Interviewer: The target is a HEPN domain protein from Desulfobacterales.

Target sequence: MRHSVLSWLQACEEDLAATKVLMQSKLATGAACFHAQQCVEKSFKAVLEEHTKKVPKIHDLSKLLYEVEKYITVEVDTLIIDKLNMLYIESRYPGAFGYLPEGKPGIEDVEQFYDFAKYIYKTIKAYLEQ

Starting minibinder: NSEDELVDIIESALINAAIYMQYAEYARERRDDDDDDEDDEEAREFLEQYTPEEMLRTMDEAEQILRELGGDDGKVALEALLAARAKFLSQ

Predicted starting complex, target first:
């Protein structure tokens, strides 16, 4: 495995660990979701790093997934992808970090996003280690 | 101005610290890579607004709030904030 691909995977692990810690506090659910989105984004970028000359410097998970699916098949819930995209956009604007249409994400939402990020990371890591 | 406002300050400090670390790393990698990435404009705008001094000030404000709130939720968030500060200062 190339050093650059390993570096992406190490960053994924850091974001996943941050999600797990932050999700234990109702005061930090927005930050937890931000890190979950980052774990998924970097997992997709690890795949693209393995297979392409240049990884797109974008944050849109739907666009990244479209490119990733050229190389692997990953079952994804597009509703979760859409929510993580929205949470990332909201995180860039002060004052209303990590909001969904129904408001700030709750612990249940973060648990769903954590499980999804973990699934994506583990699936992609296993693929790249083959 | 209630509990929601205090939570927004805490969340902002945690998220902005994470974004700062990400964009500072991208800036270093960009100097080693001379291609035409327009998303670096977003990183430049963030880093112009959030100087190291501003980052520390926002973390100090969040820390004060977390210490006043206490409880298990406050303790967890405070530990995460202090870890982010330590990583930020080690740059």
């Amino acid at each position: 495995m190339r050093h650059s691909v390993l570096s992406w995977l190490q960053a994924c692990e850091e974001d996943l660990a941050a999600t797990k810690v932050l999700m234990q506090s109702k005061l930090a659910t927005g930050a937890a979701c931000f890190h979950a989105q980052q774990c998924v984004e970097k997992s997709f970028k690890a795949v693209l790093e393995e297979h392409t000359k240049k990884v797109p410097k974008i944050h849109d998970l739907s666009k990244l997934l479209y490119e990733v699916e050229k190389y692997i098949t990953v079952e994804v819930d597009t509703l979760i992808i859409d929510k993580l995209n929205m949470l990332y956009i909201e995180s860039r604007y002060p004052g209303a970090f990590g909001y969904l249409p129904e408001g700030k994400p709750g612990i249940e939402d973060v648990e769903q996003f954590y499980d999804f990020a973990k699934y994506i990371y583990k699936t992609i890591k296993a693929y790249l280690e083959q | 101005n209630s509990e929601d406002e205090l939570v927004d300050i805490i969340e902002s400090a945690l998220i902005n610290a994470a974004i700062y670390m990400q964009y500072a790393e991208y800036a270093r990698e960009r100097r080693d890579d001379d291609d035409d990435d327009e998303d670096d404009e977003e990183a430049r705008e963030f880093l112009e607004q959030y100087t190291p001094e501003e980052m520390l000030r926002t973390m100090d404000e969040a820390e004060q709030i977390l210490r006043e709130l206490g409880g298990d939720d406050g303790k967890v968030a405070l530990e995460a904030l202090l870890a982010a500060r330590a990583k930020f200062l080690s740059q």

Designer: All structures and binding changes here are computed predictions rather than measurements.

Interviewer: What happens with binder Leu14 to Asn and Gln22 to Asn?

Designer: In helix 1, Leu14 rests against target Ala31, and Gln22 hydrogen-bonds to target Gln38. The candidate is predicted to bind far more weakly, with no reliable placement. Lost hydrophobic contact or shorter reach could be responsible.

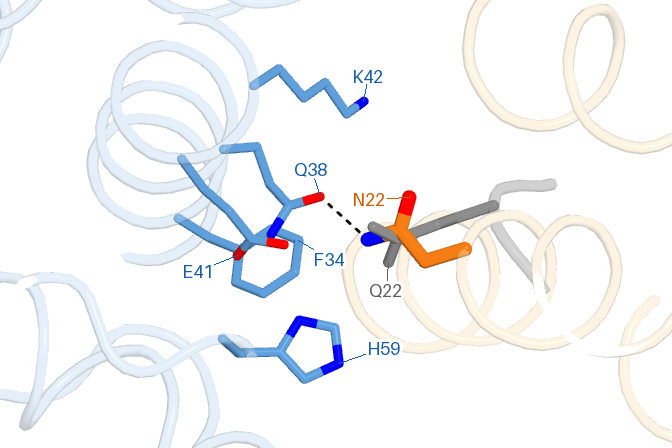
Gln22 to Asn near target Gln38 and Lys42, with the old side chain gray, the new one orange and target residues blue. These views use one predicted model apiece and draw its polar contacts as dashes; the text follows the consensus of the predictions, so the two can differ.

Interviewer: And binder Ala80 to Asp?

Designer: This helix 4 alanine grazes target Leu22. The replacement is predicted to destabilize the complex greatly. The binder sits differently and Asp80 finds no steady partner, perhaps because a charge is unwelcome beside leucine.

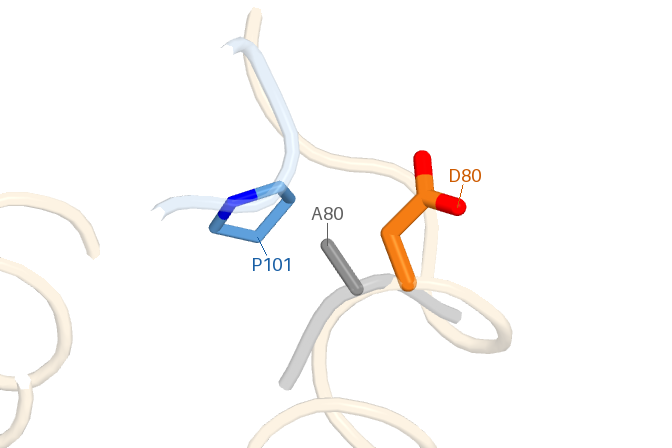
Ala80 to Asp near target Pro101, with the old binder laid onto the new pose.

Interviewer: Ala18 to Thr with Leu69 to Lys?

Designer: Binder Ala18, in helix 1, contacts target Phe34, while Leu69, in helix 3, brushes target Leu27. Predicted binding is weaker. Thr18 also reaches target His35 and Lys69 has no steady contact, so either crowding or the new charge may matter.

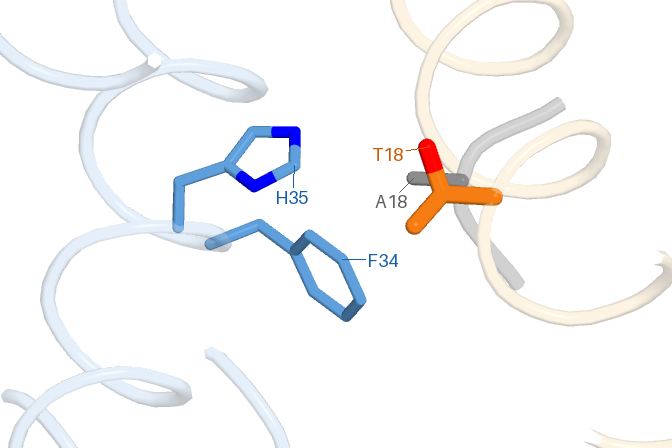
Ala18 to Thr beside target Phe34 and His35.

Interviewer: What about Asp39 to Asn?

Designer: Binder Asp39, in helix 2, lies against target Lys57. Predicted binding is essentially unchanged. Asn keeps that contact, suggesting the charge is dispensable. The starting design remains the current lead.

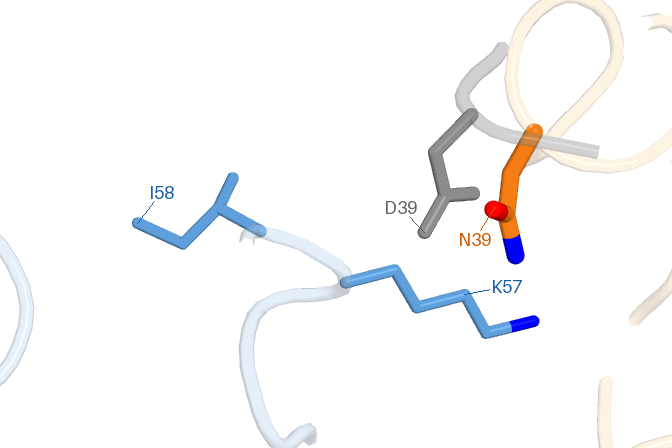
Asp39 to Asn beside target Lys57 and Ile58.

Interviewer: And Ala18 to Ile?

Designer: Binder Ala18 sits against target Phe34. This candidate is predicted to bind more weakly. Ile adds target His35, and contacts form elsewhere, but binder Asp73 loses its hydrogen bond to the backbone of target Lys26. A branched side chain here may nudge the binder out of position.

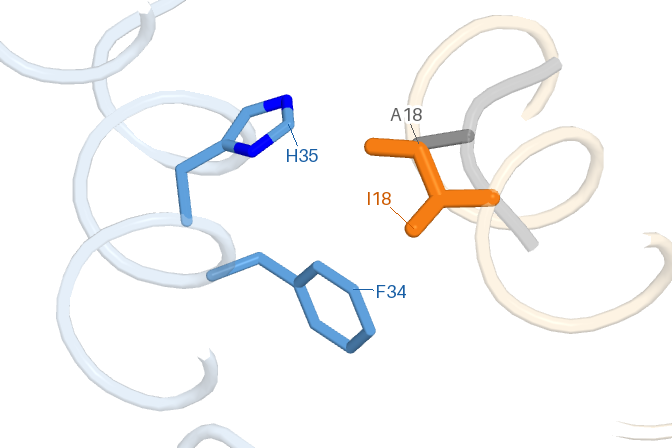
Ala18 to Ile beside target Phe34 and His35.

Interviewer: Asp36 to Gln?

Designer: This binder loop residue only skims target Lys54. Predicted binding stays about level. Gln has no steady partner, so the position probably contributes little.

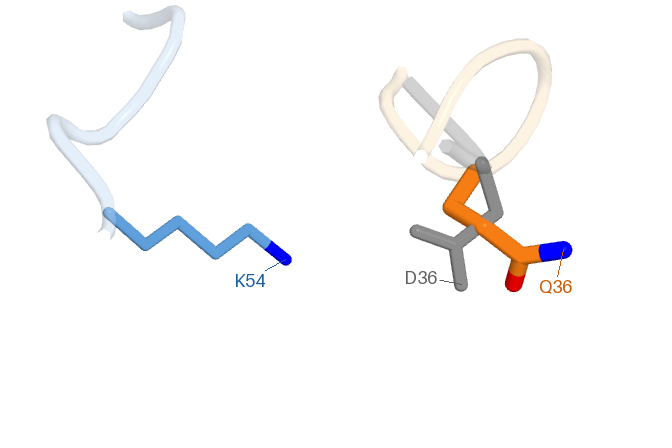
Asp36 to Gln near target Lys54.

Interviewer: How about Glu11 to Lys with Asp39 to Glu?

Designer: Binder Glu11, in helix 1, hydrogen-bonds to the backbone of target Thr29, Gly30 and Ala31 and forms a salt bridge with target Lys104. Binder Asp39 touches target Lys57. The pair is predicted to destabilize the complex severely, leaving no dependable pose. Lys probably cannot replace Glu as a hydrogen-bond acceptor, though neither replacement is isolated.

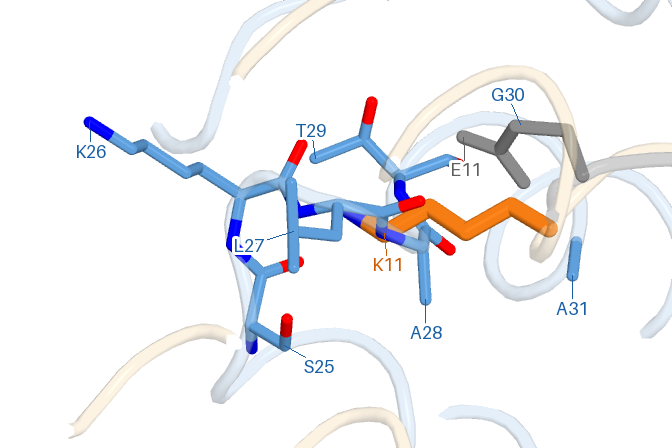
Glu11 to Lys near target Thr29, Gly30 and Ala31, with the variant laid onto the earlier pose.

Interviewer: Asp35 to Thr with Leu66 to Phe?

Designer: The binder's loop residue Asp35 forms a salt bridge with target Lys54, and Leu66, in helix 3, grazes target Leu27. Much weaker binding is predicted. Neither new residue holds a contact, and binder Asp73 loses contacts with target Ser25 and Lys26. The missing bridge or added bulk might explain it.

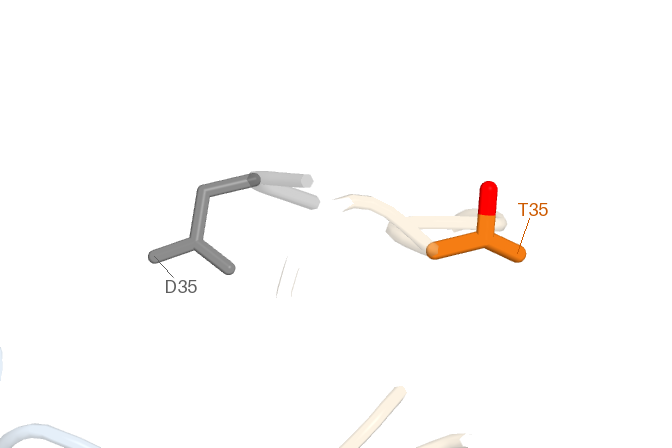
Asp35 to Thr, with the old binder laid onto the new pose and no target residue close enough to draw.

Interviewer: Ile10 to Arg with Gly74 to Gln?

Designer: These binder residues, in helices 1 and 4, both lightly touch target Leu27. The candidate is predicted to bind far more weakly and cannot be placed confidently. Larger polar groups may fit poorly around that leucine.

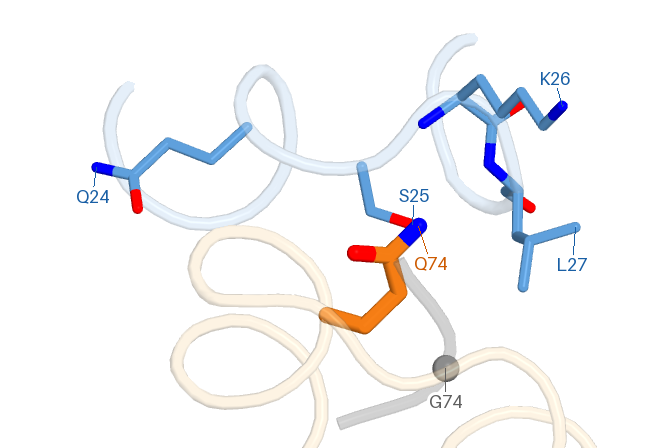
Gly74 to Gln near target Ser25, Lys26 and Leu27, with the variant laid onto the earlier pose.

Interviewer: Glu11 to Asn with Ser12 to Gly?

Designer: Binder Glu11 holds the target's backbone and Lys104, while neighboring Ser12 has no steady partner. This candidate is predicted to bind more tightly and becomes the current lead. Asn11 hydrogen-bonds to the backbone of target Leu27, Gly30 and Ala31, Gly12 brushes target Gly95, and binder Asp4 and Asp8 now pair with target Lys104. An amide, both donor and acceptor, may suit this backbone, but the credit belongs to the pair.

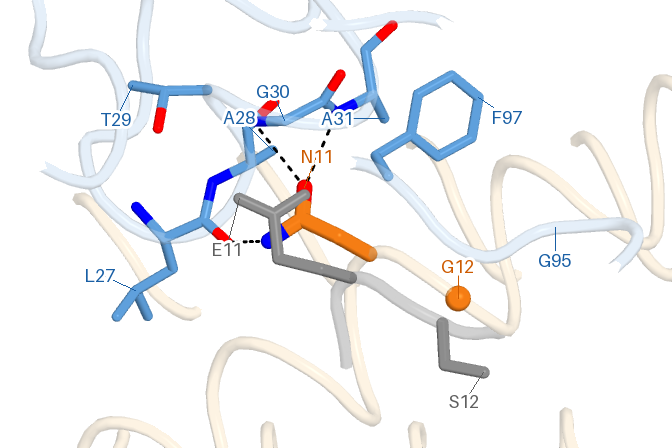
Glu11 to Asn and Ser12 to Gly near target Leu27, Gly30, Ala31 and Gly95.

Interviewer: What about Asp8 to Glu with Ile15 to His?

Designer: In binder helix 1, Asp8 pairs with target Lys104, and Ile15 nestles against target Ala31, Phe34 and Phe97. Predicted binding is far weaker than the current lead's. Glu8 loses the salt bridge. His15 keeps only Phe34 of those partners, adding a hydrogen bond to the backbone of target Ser91 that probably cannot repay the losses.

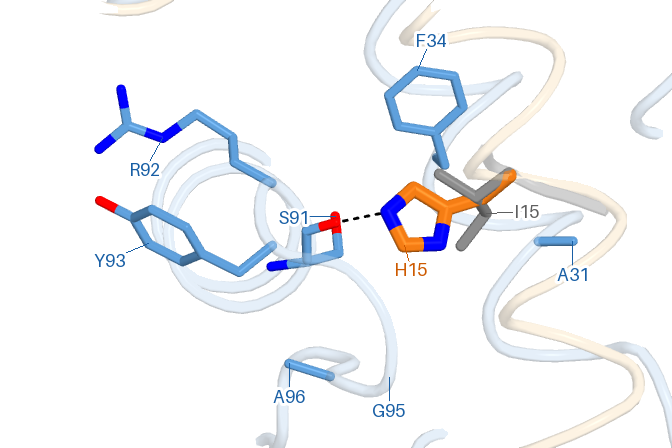
Ile15 to His near target Ala31, Phe34 and Ser91.

Interviewer: Ile15 to Lys with Ala18 to Thr?

Designer: Both original binder residues contact target Phe34. Together the replacements are predicted to destabilize the complex. Lys15 retains target Phe34 and Phe97 and bonds to the backbone of target Ala96, but loses target Ala31. Thr18 again reaches target His35. Poorer hydrophobic fit or crowding could be the cause.

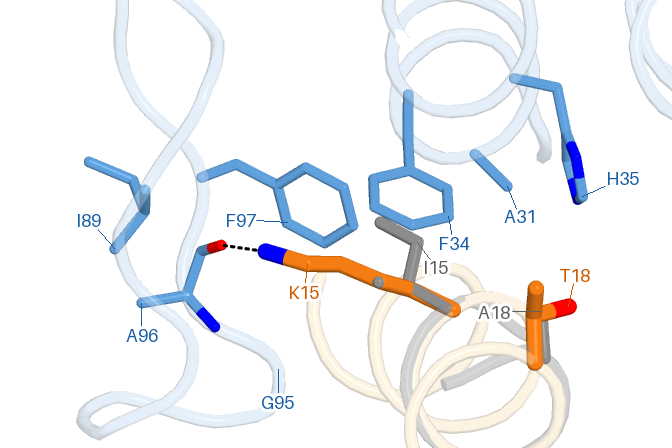
Ile15 to Lys and Ala18 to Thr near target Phe34, His35, Ala96 and Phe97.

Interviewer: And Asn11 to Ile?

Designer: Binder Asn11 bonds to the backbone of target Leu27, Gly30 and Ala31. Predicted binding weakens sharply, and no trustworthy pose emerges. The likely reason is that Ile's side chain cannot form hydrogen bonds.

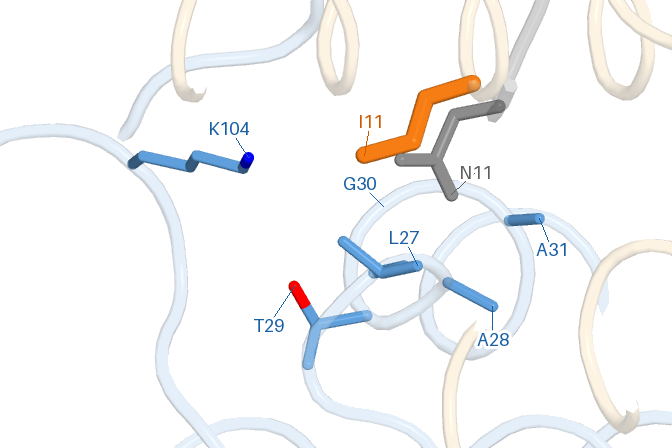
Asn11 to Ile near target Leu27, Gly30 and Ala31.

Interviewer: Ala43 to Glu?

Designer: Binder Ala43, in helix 2, has no steady target contact. The replacement is predicted to stabilize the complex and joins the current lead. Glu43 has no steady partner either, and binder Tyr50 loses contact with target Pro94, so the contacts don't explain the gain.

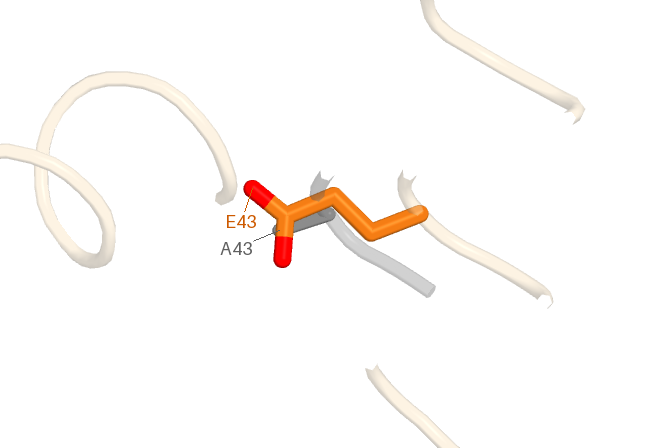
Ala43 to Glu, with no target residue close enough to draw.

Interviewer: Asp4 to Glu with Asp35 to Glu?

Designer: Binder Asp4, in helix 1, touches target Lys104 and makes a backbone hydrogen bond to it, while binder Asp35 now lacks a steady partner. Predicted binding hardly moves, so the current lead stays. Neither Glu holds a contact, but binder Gln22 and Asp40 engage target Lys42 and Lys57, possibly compensating.

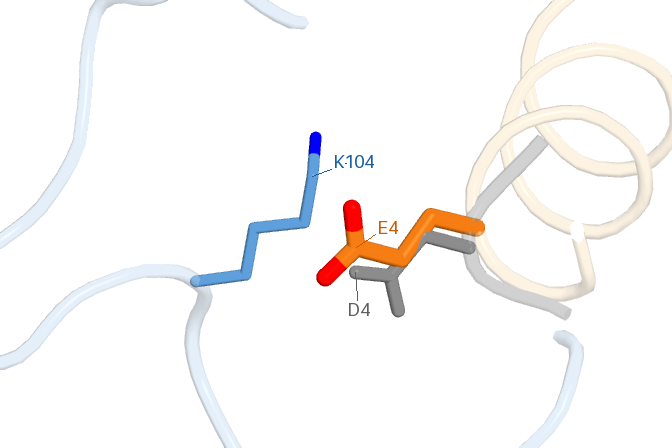
Asp4 to Glu near target Lys104.

Interviewer: Asn11 to Ser with Glu42 to Ala?

Designer: Binder Asn11 grips the target backbone, and Glu42, in helix 2, forms a salt bridge with target Arg92. The candidate is predicted to bind much more weakly. Ser11 keeps the hydrogen bonds but loses target Ala28, while Ala42 touches target Tyr93 instead. The lost bridge is a plausible cause, though Ser's smaller size may contribute.

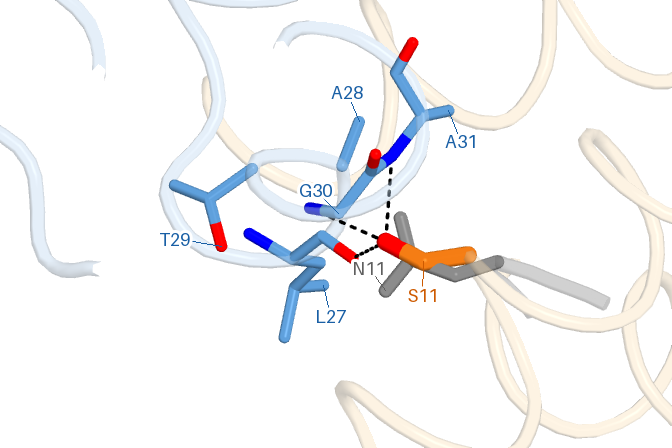
Asn11 to Ser near target Leu27, Ala28, Gly30 and Ala31.

Interviewer: Which design comes out best overall?

Designer: The predictions favor the one carrying Glu11 to Asn, Ser12 to Gly and Ala43 to Glu: NSEDELVDIINGALINAAIYMQYAEYARERRDDDDDDEDDEEEREFLEQYTPEEMLRTMDEAEQILRELGGDDGKVALEALLAARAKFLSQ

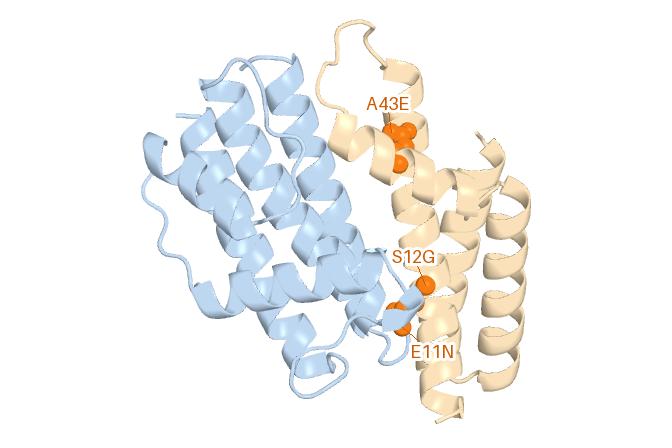
The final complex, with the target pale blue, the binder pale orange and side chains that differ from the start as orange spheres.

Interviewer: So what does this target want from a binder?

Designer: The predictions favor a side chain at binder position 11 that hydrogen-bonds to the target backbone around Gly30 and Ala31, with Asn alongside Gly12 doing best. Next to it, hydrophobic binder Leu14, Ile15 and Ile19 cover target Ala31 and Phe34, and position 18 does best as a small Ala.

The favored design also pairs acids with target bases: binder Asp8 with target Lys104, and binder Glu42 with target Arg92. Binder Leu69, Asp73 and Val76 hold the target stretch from Gln24 to Leu27 through packing and backbone hydrogen bonds. Binder Glu43 is favored for no evident reason.

The predictions argue against Ile at binder position 11 or 18 and Asp at 80. Less certainly, since these come in pairs, they disfavor Lys at 11, His or Lys at 15, removing the acid at 42, and bulkier or charged groups around target Leu27.